Side-chain swaps in a nanobody modelled against ribosomal protein bS16

The target was small ribosomal subunit protein bS16 from an Elusimicrobiota bacterium.

Target sequence: MAVIIRLQRVGKKNRPMFRIVAIEKSAAAKGKPIEILGIYDPIKKIGQLNFEKYESWIKNGAMVSDTMKSLYKRLLKNKNVEKEIISAISPSSLSNTNPSHTNNKEEVK

Starting nanobody, numbered sequentially along the chain: QVQLQESGGGLEQAGDSLRLSCAASGLTSSTYGSGWFRQAPGKEREFVAYINLEIGVAYYTNSVKGRFTISRDNAKNTVYLQMNSLKPEDTAVYYCARSKSMFIAVKAEDYDYWGQGTQVTVSS

Computed backbone of the complex, before any changes:
């Protein structure tokens, strides 16, 4: 059984999203993955990867697509971006006592 | 009808540990993310931890890194927050939440379902 780590397109027609998957090399493009290792948003340029599992698959002989090799390097460099996203929820930026009391989203009128 | 039920809150002393649980029921559509938030008296609700339910990767606010661990048991539809080395500033009502988004969710507005909260009190 030959395993490859590659991107698998998910999401809507006008909103592409990718899963990072370990999948049998012969599987169809949308075939069932052996394991889901991550997710990537190509529009926002952010993603998550389970690095421990990714590296475990590599140690066990999995191949990696060229696209995933490039993404992996970006995800390593962008670990600080995740830190910046978390820091943006700092208490210093809050003072919202009553943001909204809109209860209904649907307009019948 | 989605229901989230927190449990495990209580009174602890500084340095002790506590484990919160969040059991989910009524989930018929995909929820990809789970998070914990907390709200101390007179303060805004703040992000504590997030886990992606598919891939198991977690993120934490800086003040809890190394002390708190979020985990999941997908078979029980339950998410946990293990809180070690508790400090008095961890005193708050803790809320669990679930998100339909596949993206990292660190703001309260990114979450679709919320629990009722469980009190954690840490004395010095």
């Amino acid at each position: 059984m030959a395993v490859i780590i590659r991107l698998q397109r998910v999401g809507k027609k006008n909103r592409p999203m990718f899963r990072i998957v370990a999948i049998e090399k012969s599987a169809a493009a949308k075939g069932k993955p052996i394991e889901i290792l991550g997710i990537y948003d190509p529009i926002k340029k952010i993603g998550q990867l389970n690095f421990e599992k990714y590296e475990s698959w590599i140690k066990n002989g999995a191949m990696v697509s060229d696209t995933m090799k490039s993404l992996y390097k970006r995800l390593l460099k962008n670990k600080n971006v995740e830190k910046e996203i978390i820091s943006a929820i700092s208490p210093s930026s809050l003072s919202n006592t009553n943001p909204s009391h809109t209860n209904n989203k649907e307009e019948v009128k | 009808q989605v229901q989230l039920q927190e449990s495990g809150g209580g009174l602890e002393q500084a340095g002790d540990s506590l484990r919160l649980s969040c059991a989910a029921s009524g989930l018929t559509s995909s929820t990809y993310g789970s998070g914990w938030f907390r709200q101390a008296p007179g303060k805004e609700r703040e992000f504590v931890a997030y886990i992606n339910l598919e891939i198991g990767v977690a993120y934490y606010t800086n003040s809890v890194k190394g002390r708190f661990t979020i985990s999941r048991d997908n078979a029980k539809n339950t998410v946990y927050l293990q809180m070690n080395s508790l400090k008095p500033e961890d005193t708050a009502v803790y809320y669990c939440a679930r998100s339909k988004s596949m993206f990292i969710a660190v703001k309260a507005e990114d979450y679709d379902y919320w629990g009722q909260g469980t009190q954690v009190t840490v004395s010095s």

All structures and effects on binding reported here came from computation, not from experiment.

Mutant 1. Swapping M to P at position 102 and V to I at position 106, both in CDR3, was predicted to be harmful. The nanobody's M102 had packed against target I39, and its V106 against target I89. The mutant had no reliable docking pose. Proline may have constrained the loop, but the two effects could not be separated.

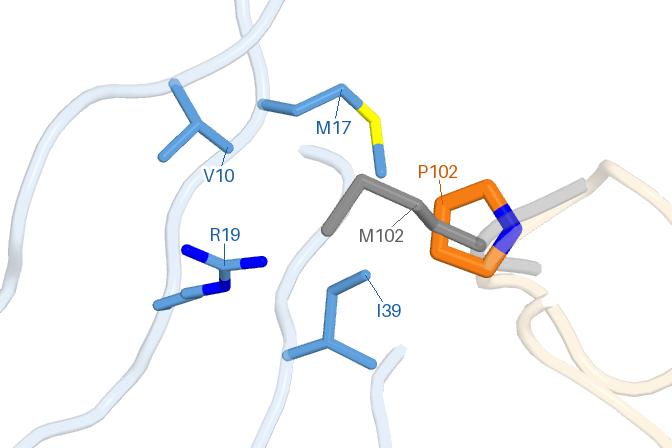
The M102P swap near target M17 and I39, with the old side chain gray, the new one orange and target residues blue. Only one of the repeated predictions is pictured each time, with dashes for its possible hydrogen bonds; the description keeps to bonds found in a majority of the models.

Mutant 2. With Y to Q at position 32 in CDR1, the design underperformed in silico. The tyrosine had only grazed target R19, yet glutamine left the placement of the nanobody uncertain. So light a contact did not explain the result.

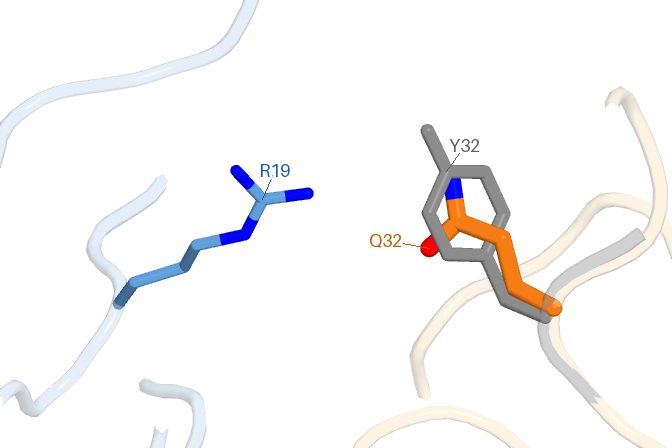
The Y32Q swap beside target R19.

Mutant 3. The pair I to M at position 55 and V to L at position 106 was predicted to be harmful. In CDR2, I55 had rested on target I36, L37, G38 and Q48, with a backbone hydrogen bond to target N50. Both replacements stayed hydrophobic, but no dependable pose emerged, suggesting that shape mattered at one or both sites.

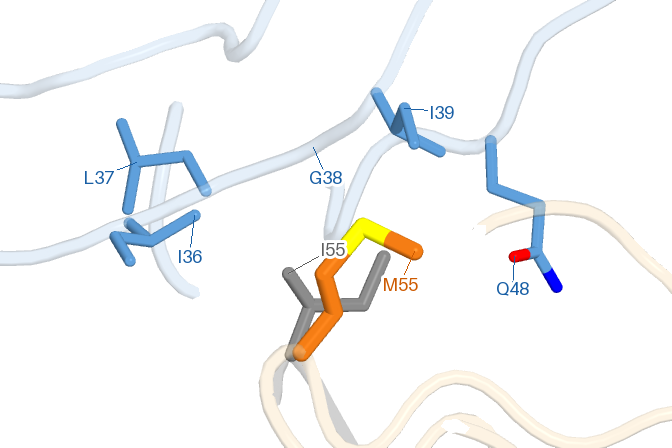
The I55M swap near target I36, L37, G38 and Q48.

Mutant 4. This mutant combined N to D at position 52 with V to I at position 106 and underperformed in silico. In CDR2, N52 had hydrogen-bonded to target Q48. Aspartate added charge and removed a side-chain donor, while isoleucine added bulk near target I89. Either could have caused the uncertain docking.

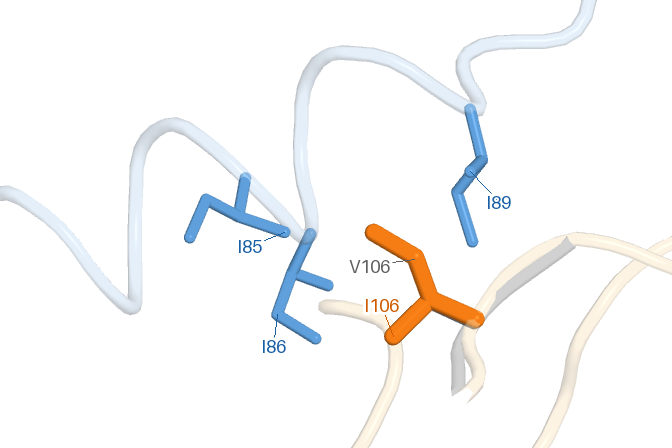
The V106I swap near target I85, I86 and I89.

Mutant 5. Swapping Y to D at position 32 and V to T at position 106 was predicted to do harm. An acid near target R19 might have seemed attractive, but no convincing complex formed. Threonine also put a hydroxyl where valine had offered a nonpolar surface to target I89.

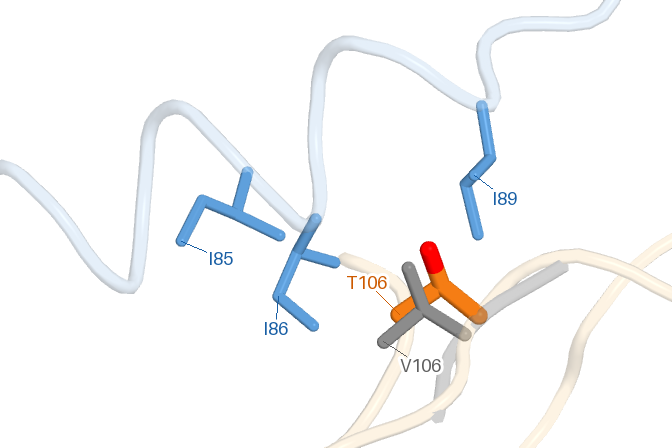
The V106T swap near target I85, I86 and I89.

Mutant 6. A design carrying E to P at position 54 and V to I at position 57, both in CDR2, underperformed in silico. E54 had formed a salt bridge with target R19, and V57 had packed against target N50. Proline could not supply that charge pairing, which perhaps contributed to the lack of a reliable pose.

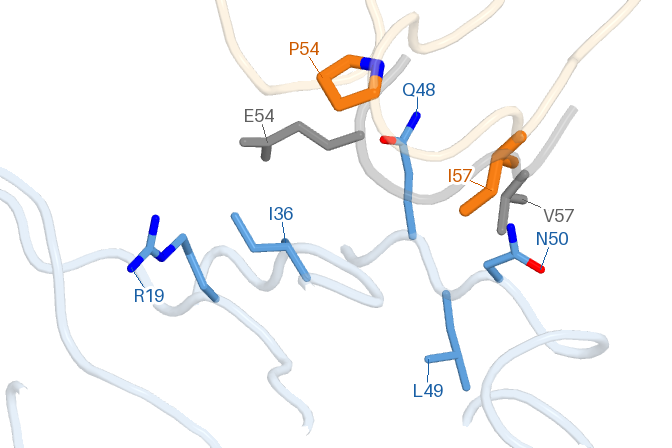
The E54P and V57I swaps near target R19 and N50.

Mutant 7. Together, E to W at position 54 and I to L at position 55 were predicted to be harmful. Tryptophan removed the charge facing target R19, and leucine moved the branch point of the side chain lying on target I36 to G38. The mutant could not be placed with confidence.

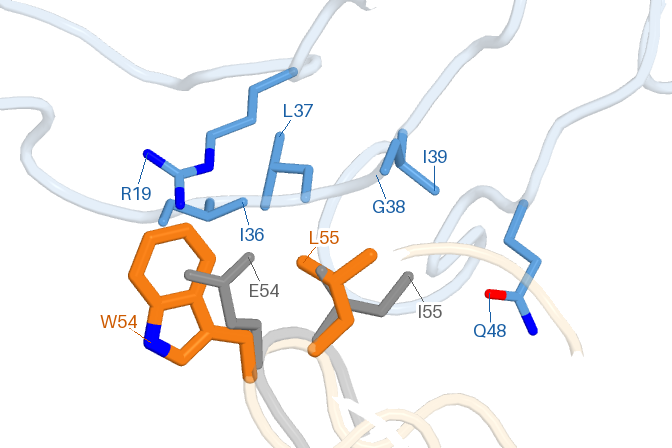
The E54W and I55L swaps near target R19, I36, L37 and G38.

Mutant 8. The swaps N to L at position 52 and E to A at position 54 underperformed in silico. Neither new side chain could reproduce the earlier polar links to target Q48 and R19, a plausible reason why the docking was unresolved.

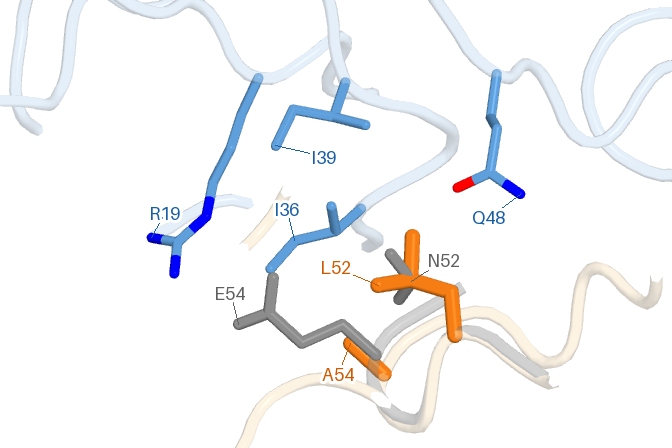
The N52L and E54A swaps near target Q48 and R19.

Mutant 9. Combining Y to H at position 50 with I to S at position 55 was predicted to be harmful. In CDR2, Y50 had only brushed target Q48, whereas I55 had covered several target residues. The mutant lacked a trustworthy pose, possibly because serine was too small and polar to cover them.

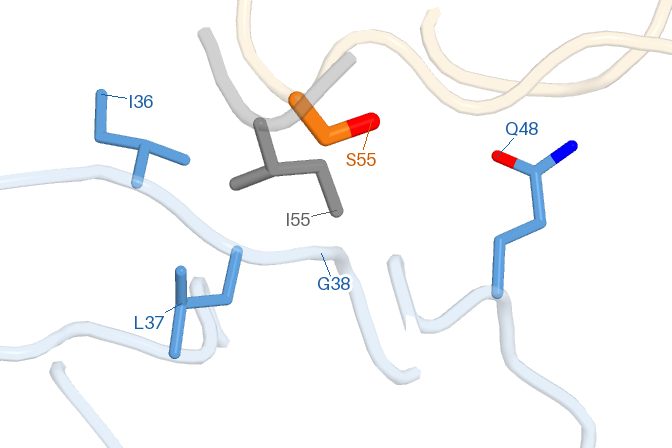
The I55S swap near target I36, L37, G38 and Q48.

Mutant 10. With I to T at position 55 and F to I at position 103, the nanobody underperformed in silico. The ring of F103, in CDR3, had packed against target M17 and D41. Both swaps reduced the nonpolar surface available for packing, and no reliable arrangement was found.

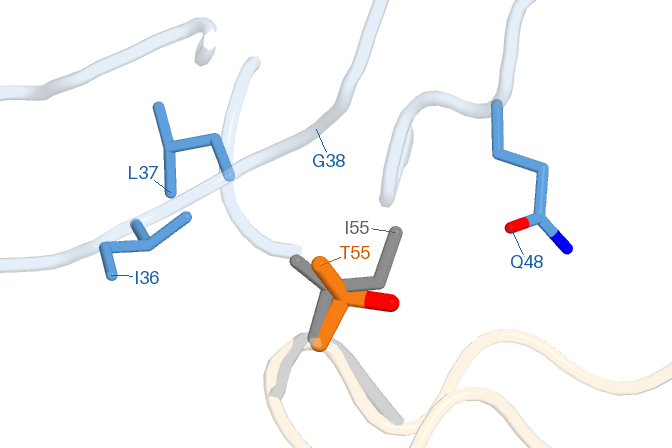
The I55T swap near target I36, L37, G38 and Q48.

Mutant 11. Swapping I to V at position 55 and I to V at position 104 was predicted to be harmful. Each side chain lost just one carbon, yet the pose became uncertain. I104, in CDR3, had scarcely reached target Q48, making the well-packed I55 the likelier, though unproven, source of the loss.

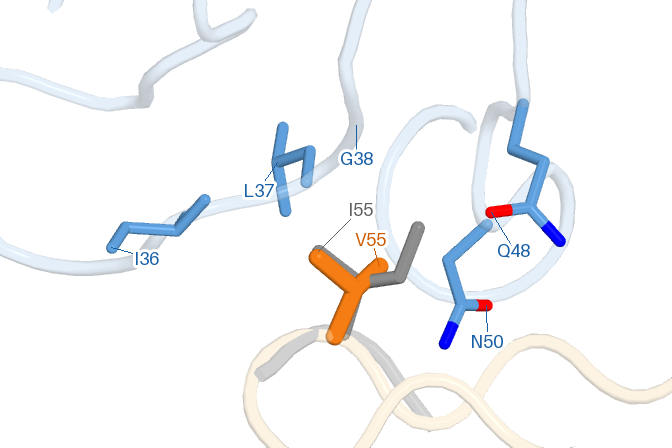
The I55V swap near target I36, L37, G38 and Q48.

Mutant 12. The pair F to T at position 103 and V to D at position 106 was predicted to be harmless, performing about as well as the starting design. In a different pose, T103 hydrogen-bonded to target D41 instead of packing against M17 and D41. D106 made no lasting contact, so the new bond may have offset lost packing. The starting design remained the best design so far.

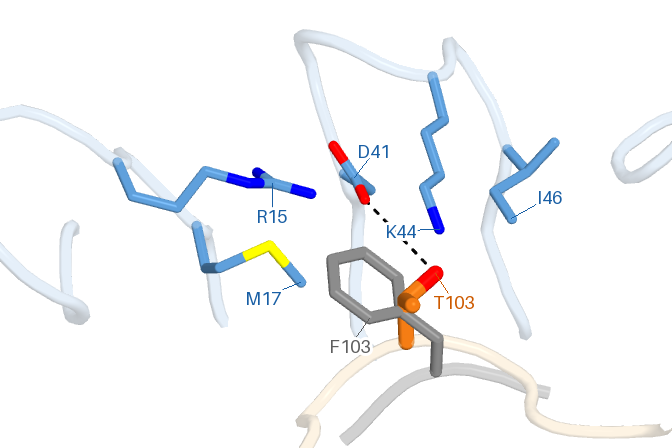
The F103T swap near target M17 and D41.

Mutant 13. Carrying N to Q at position 52 and F to L at position 103, this mutant outperformed the starting design in silico. Q52 gave up the hydrogen bond to target Q48, only skimming it and I39. L103 kept the packing on target M17 and D41 and also reached K44 and I46. This broader fit may have outweighed both the lost bond and a new like-charge approach between nanobody R72 and target K53 in the shifted pose. Both swaps were carried forward.

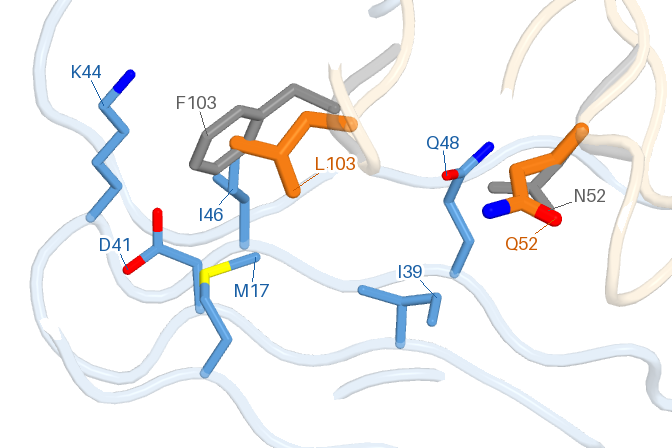
The N52Q and F103L swaps near target M17, D41, I46 and Q48.

Mutant 14. Against the new best design so far, E to R at position 54 with I to T at position 55 was predicted to be very harmful. Arginine put a positive charge where glutamate had paired with target R19, and threonine reduced the hydrophobic surface facing target I36 and L37. No credible pose remained.

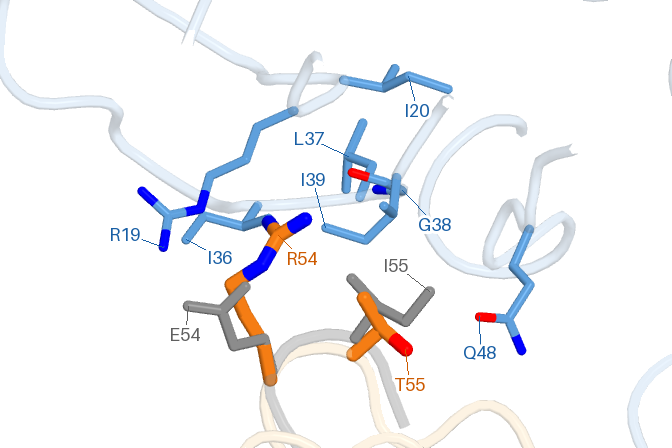
The E54R and I55T swaps near target R19, I36 and L37.

Mutant 15. Swapping I to H at position 55 and V to I at position 57 gave a mutant that underperformed by a wide margin in silico. Its docking was uncertain. A flat, polar histidine may have fitted poorly on target I36 to G38, although the added bulk beside target N50 could also have contributed.

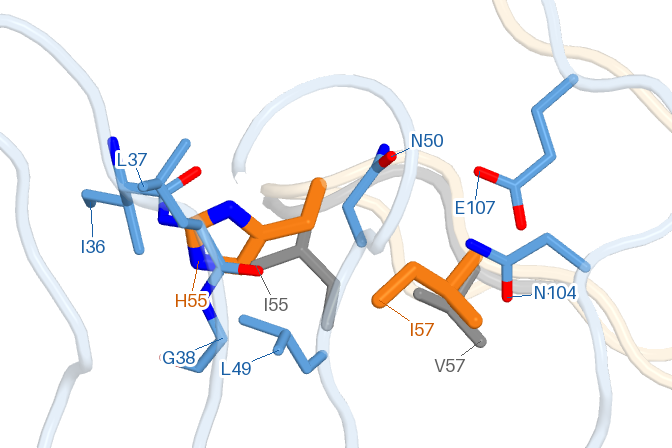
The I55H and V57I swaps near target I36, L37, G38 and N50.

Mutant 16. Together, G to E at position 56 and I to L at position 104 were predicted to be helpful. In CDR2, G56 had hardly met target N50, whereas E56 formed a salt bridge with target K53. L104 replaced faint contacts with target Q48 and I85 by packing on E82 and a backbone hydrogen bond to Q48. As the pose shifted, nanobody M102 gained packing on target M17, and nanobody Y59 lost its packing on target Q48. Both swapped sites had gained interactions, so neither could take sole credit, and both swaps were kept.

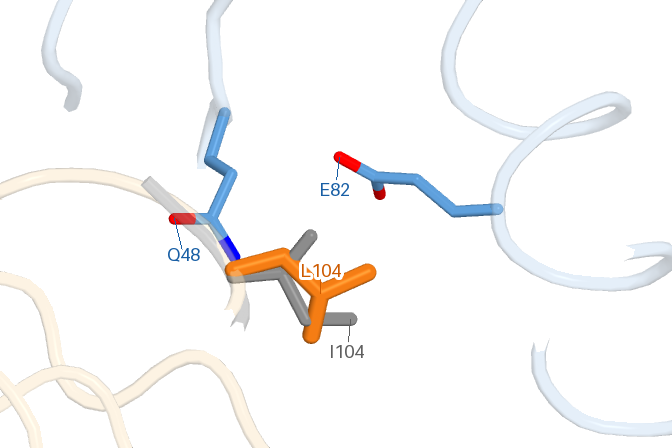
The I104L swap near target Q48 and E82.

Mutant 17. With Y to R at position 59 in CDR2, the mutant far outperformed the best design so far in silico. Tyrosine had hydrogen-bonded to target E82 and packed against E82 and I86. Arginine formed a salt bridge with E82 while still packing on I86, probably because it combines a charged tip with a long aliphatic stem. The pose shifted, adding a hydrogen bond from nanobody N62 to target S87 and removing the one from nanobody L104 to target Q48. The swap was retained.

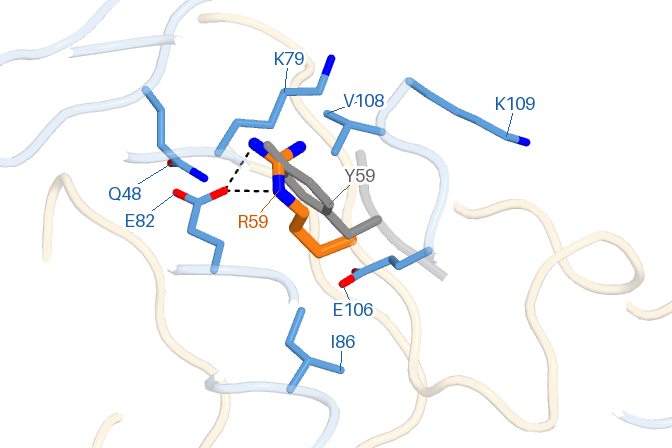
The Y59R swap near target E82 and I86.

Mutant 17 was the best design overall, carrying Q52, E56, R59, L103 and L104. It had a confidently modelled interface and was predicted to bind far better than the starting nanobody.

Final sequence: QVQLQESGGGLEQAGDSLRLSCAASGLTSSTYGSGWFRQAPGKEREFVAYIQLEIEVARYTNSVKGRFTISRDNAKNTVYLQMNSLKPEDTAVYYCARSKSMLLAVKAEDYDYWGQGTQVTVSS

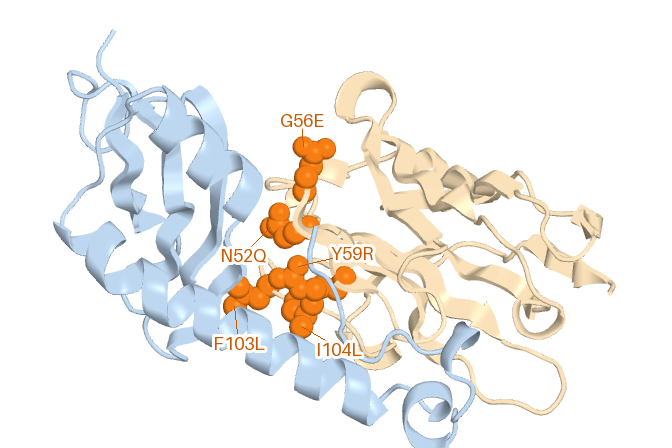
The final complex, with the target pale blue, the nanobody pale orange and the side chains that differ from the start as orange spheres.

The predictions favored a binder with complementary charges around hydrophobic packing. Nanobody R59, the only helpful swap tested alone, paired with target E82, while acids at nanobody positions 54 and 56 paired with target R19 and K53. On the target's strands, the favored packing came from nanobody I55 against I36 to G38, M102 and L103 against M17 and I39, and L103 against I46. On the target's helix, nanobody L104 lay against E82, and F47 and V106 covered I86 and I89. Nanobody Y50, T61 and N62 added hydrogen bonds to target Q48, S87 and S90, respectively.

The predictions argued against replacing the nanobody's E54 or I55: every mutant that did so underperformed, even with conservative swaps at position 55, although each carried a second change. They also favored keeping nanobody Y32, despite its slight contact with the target.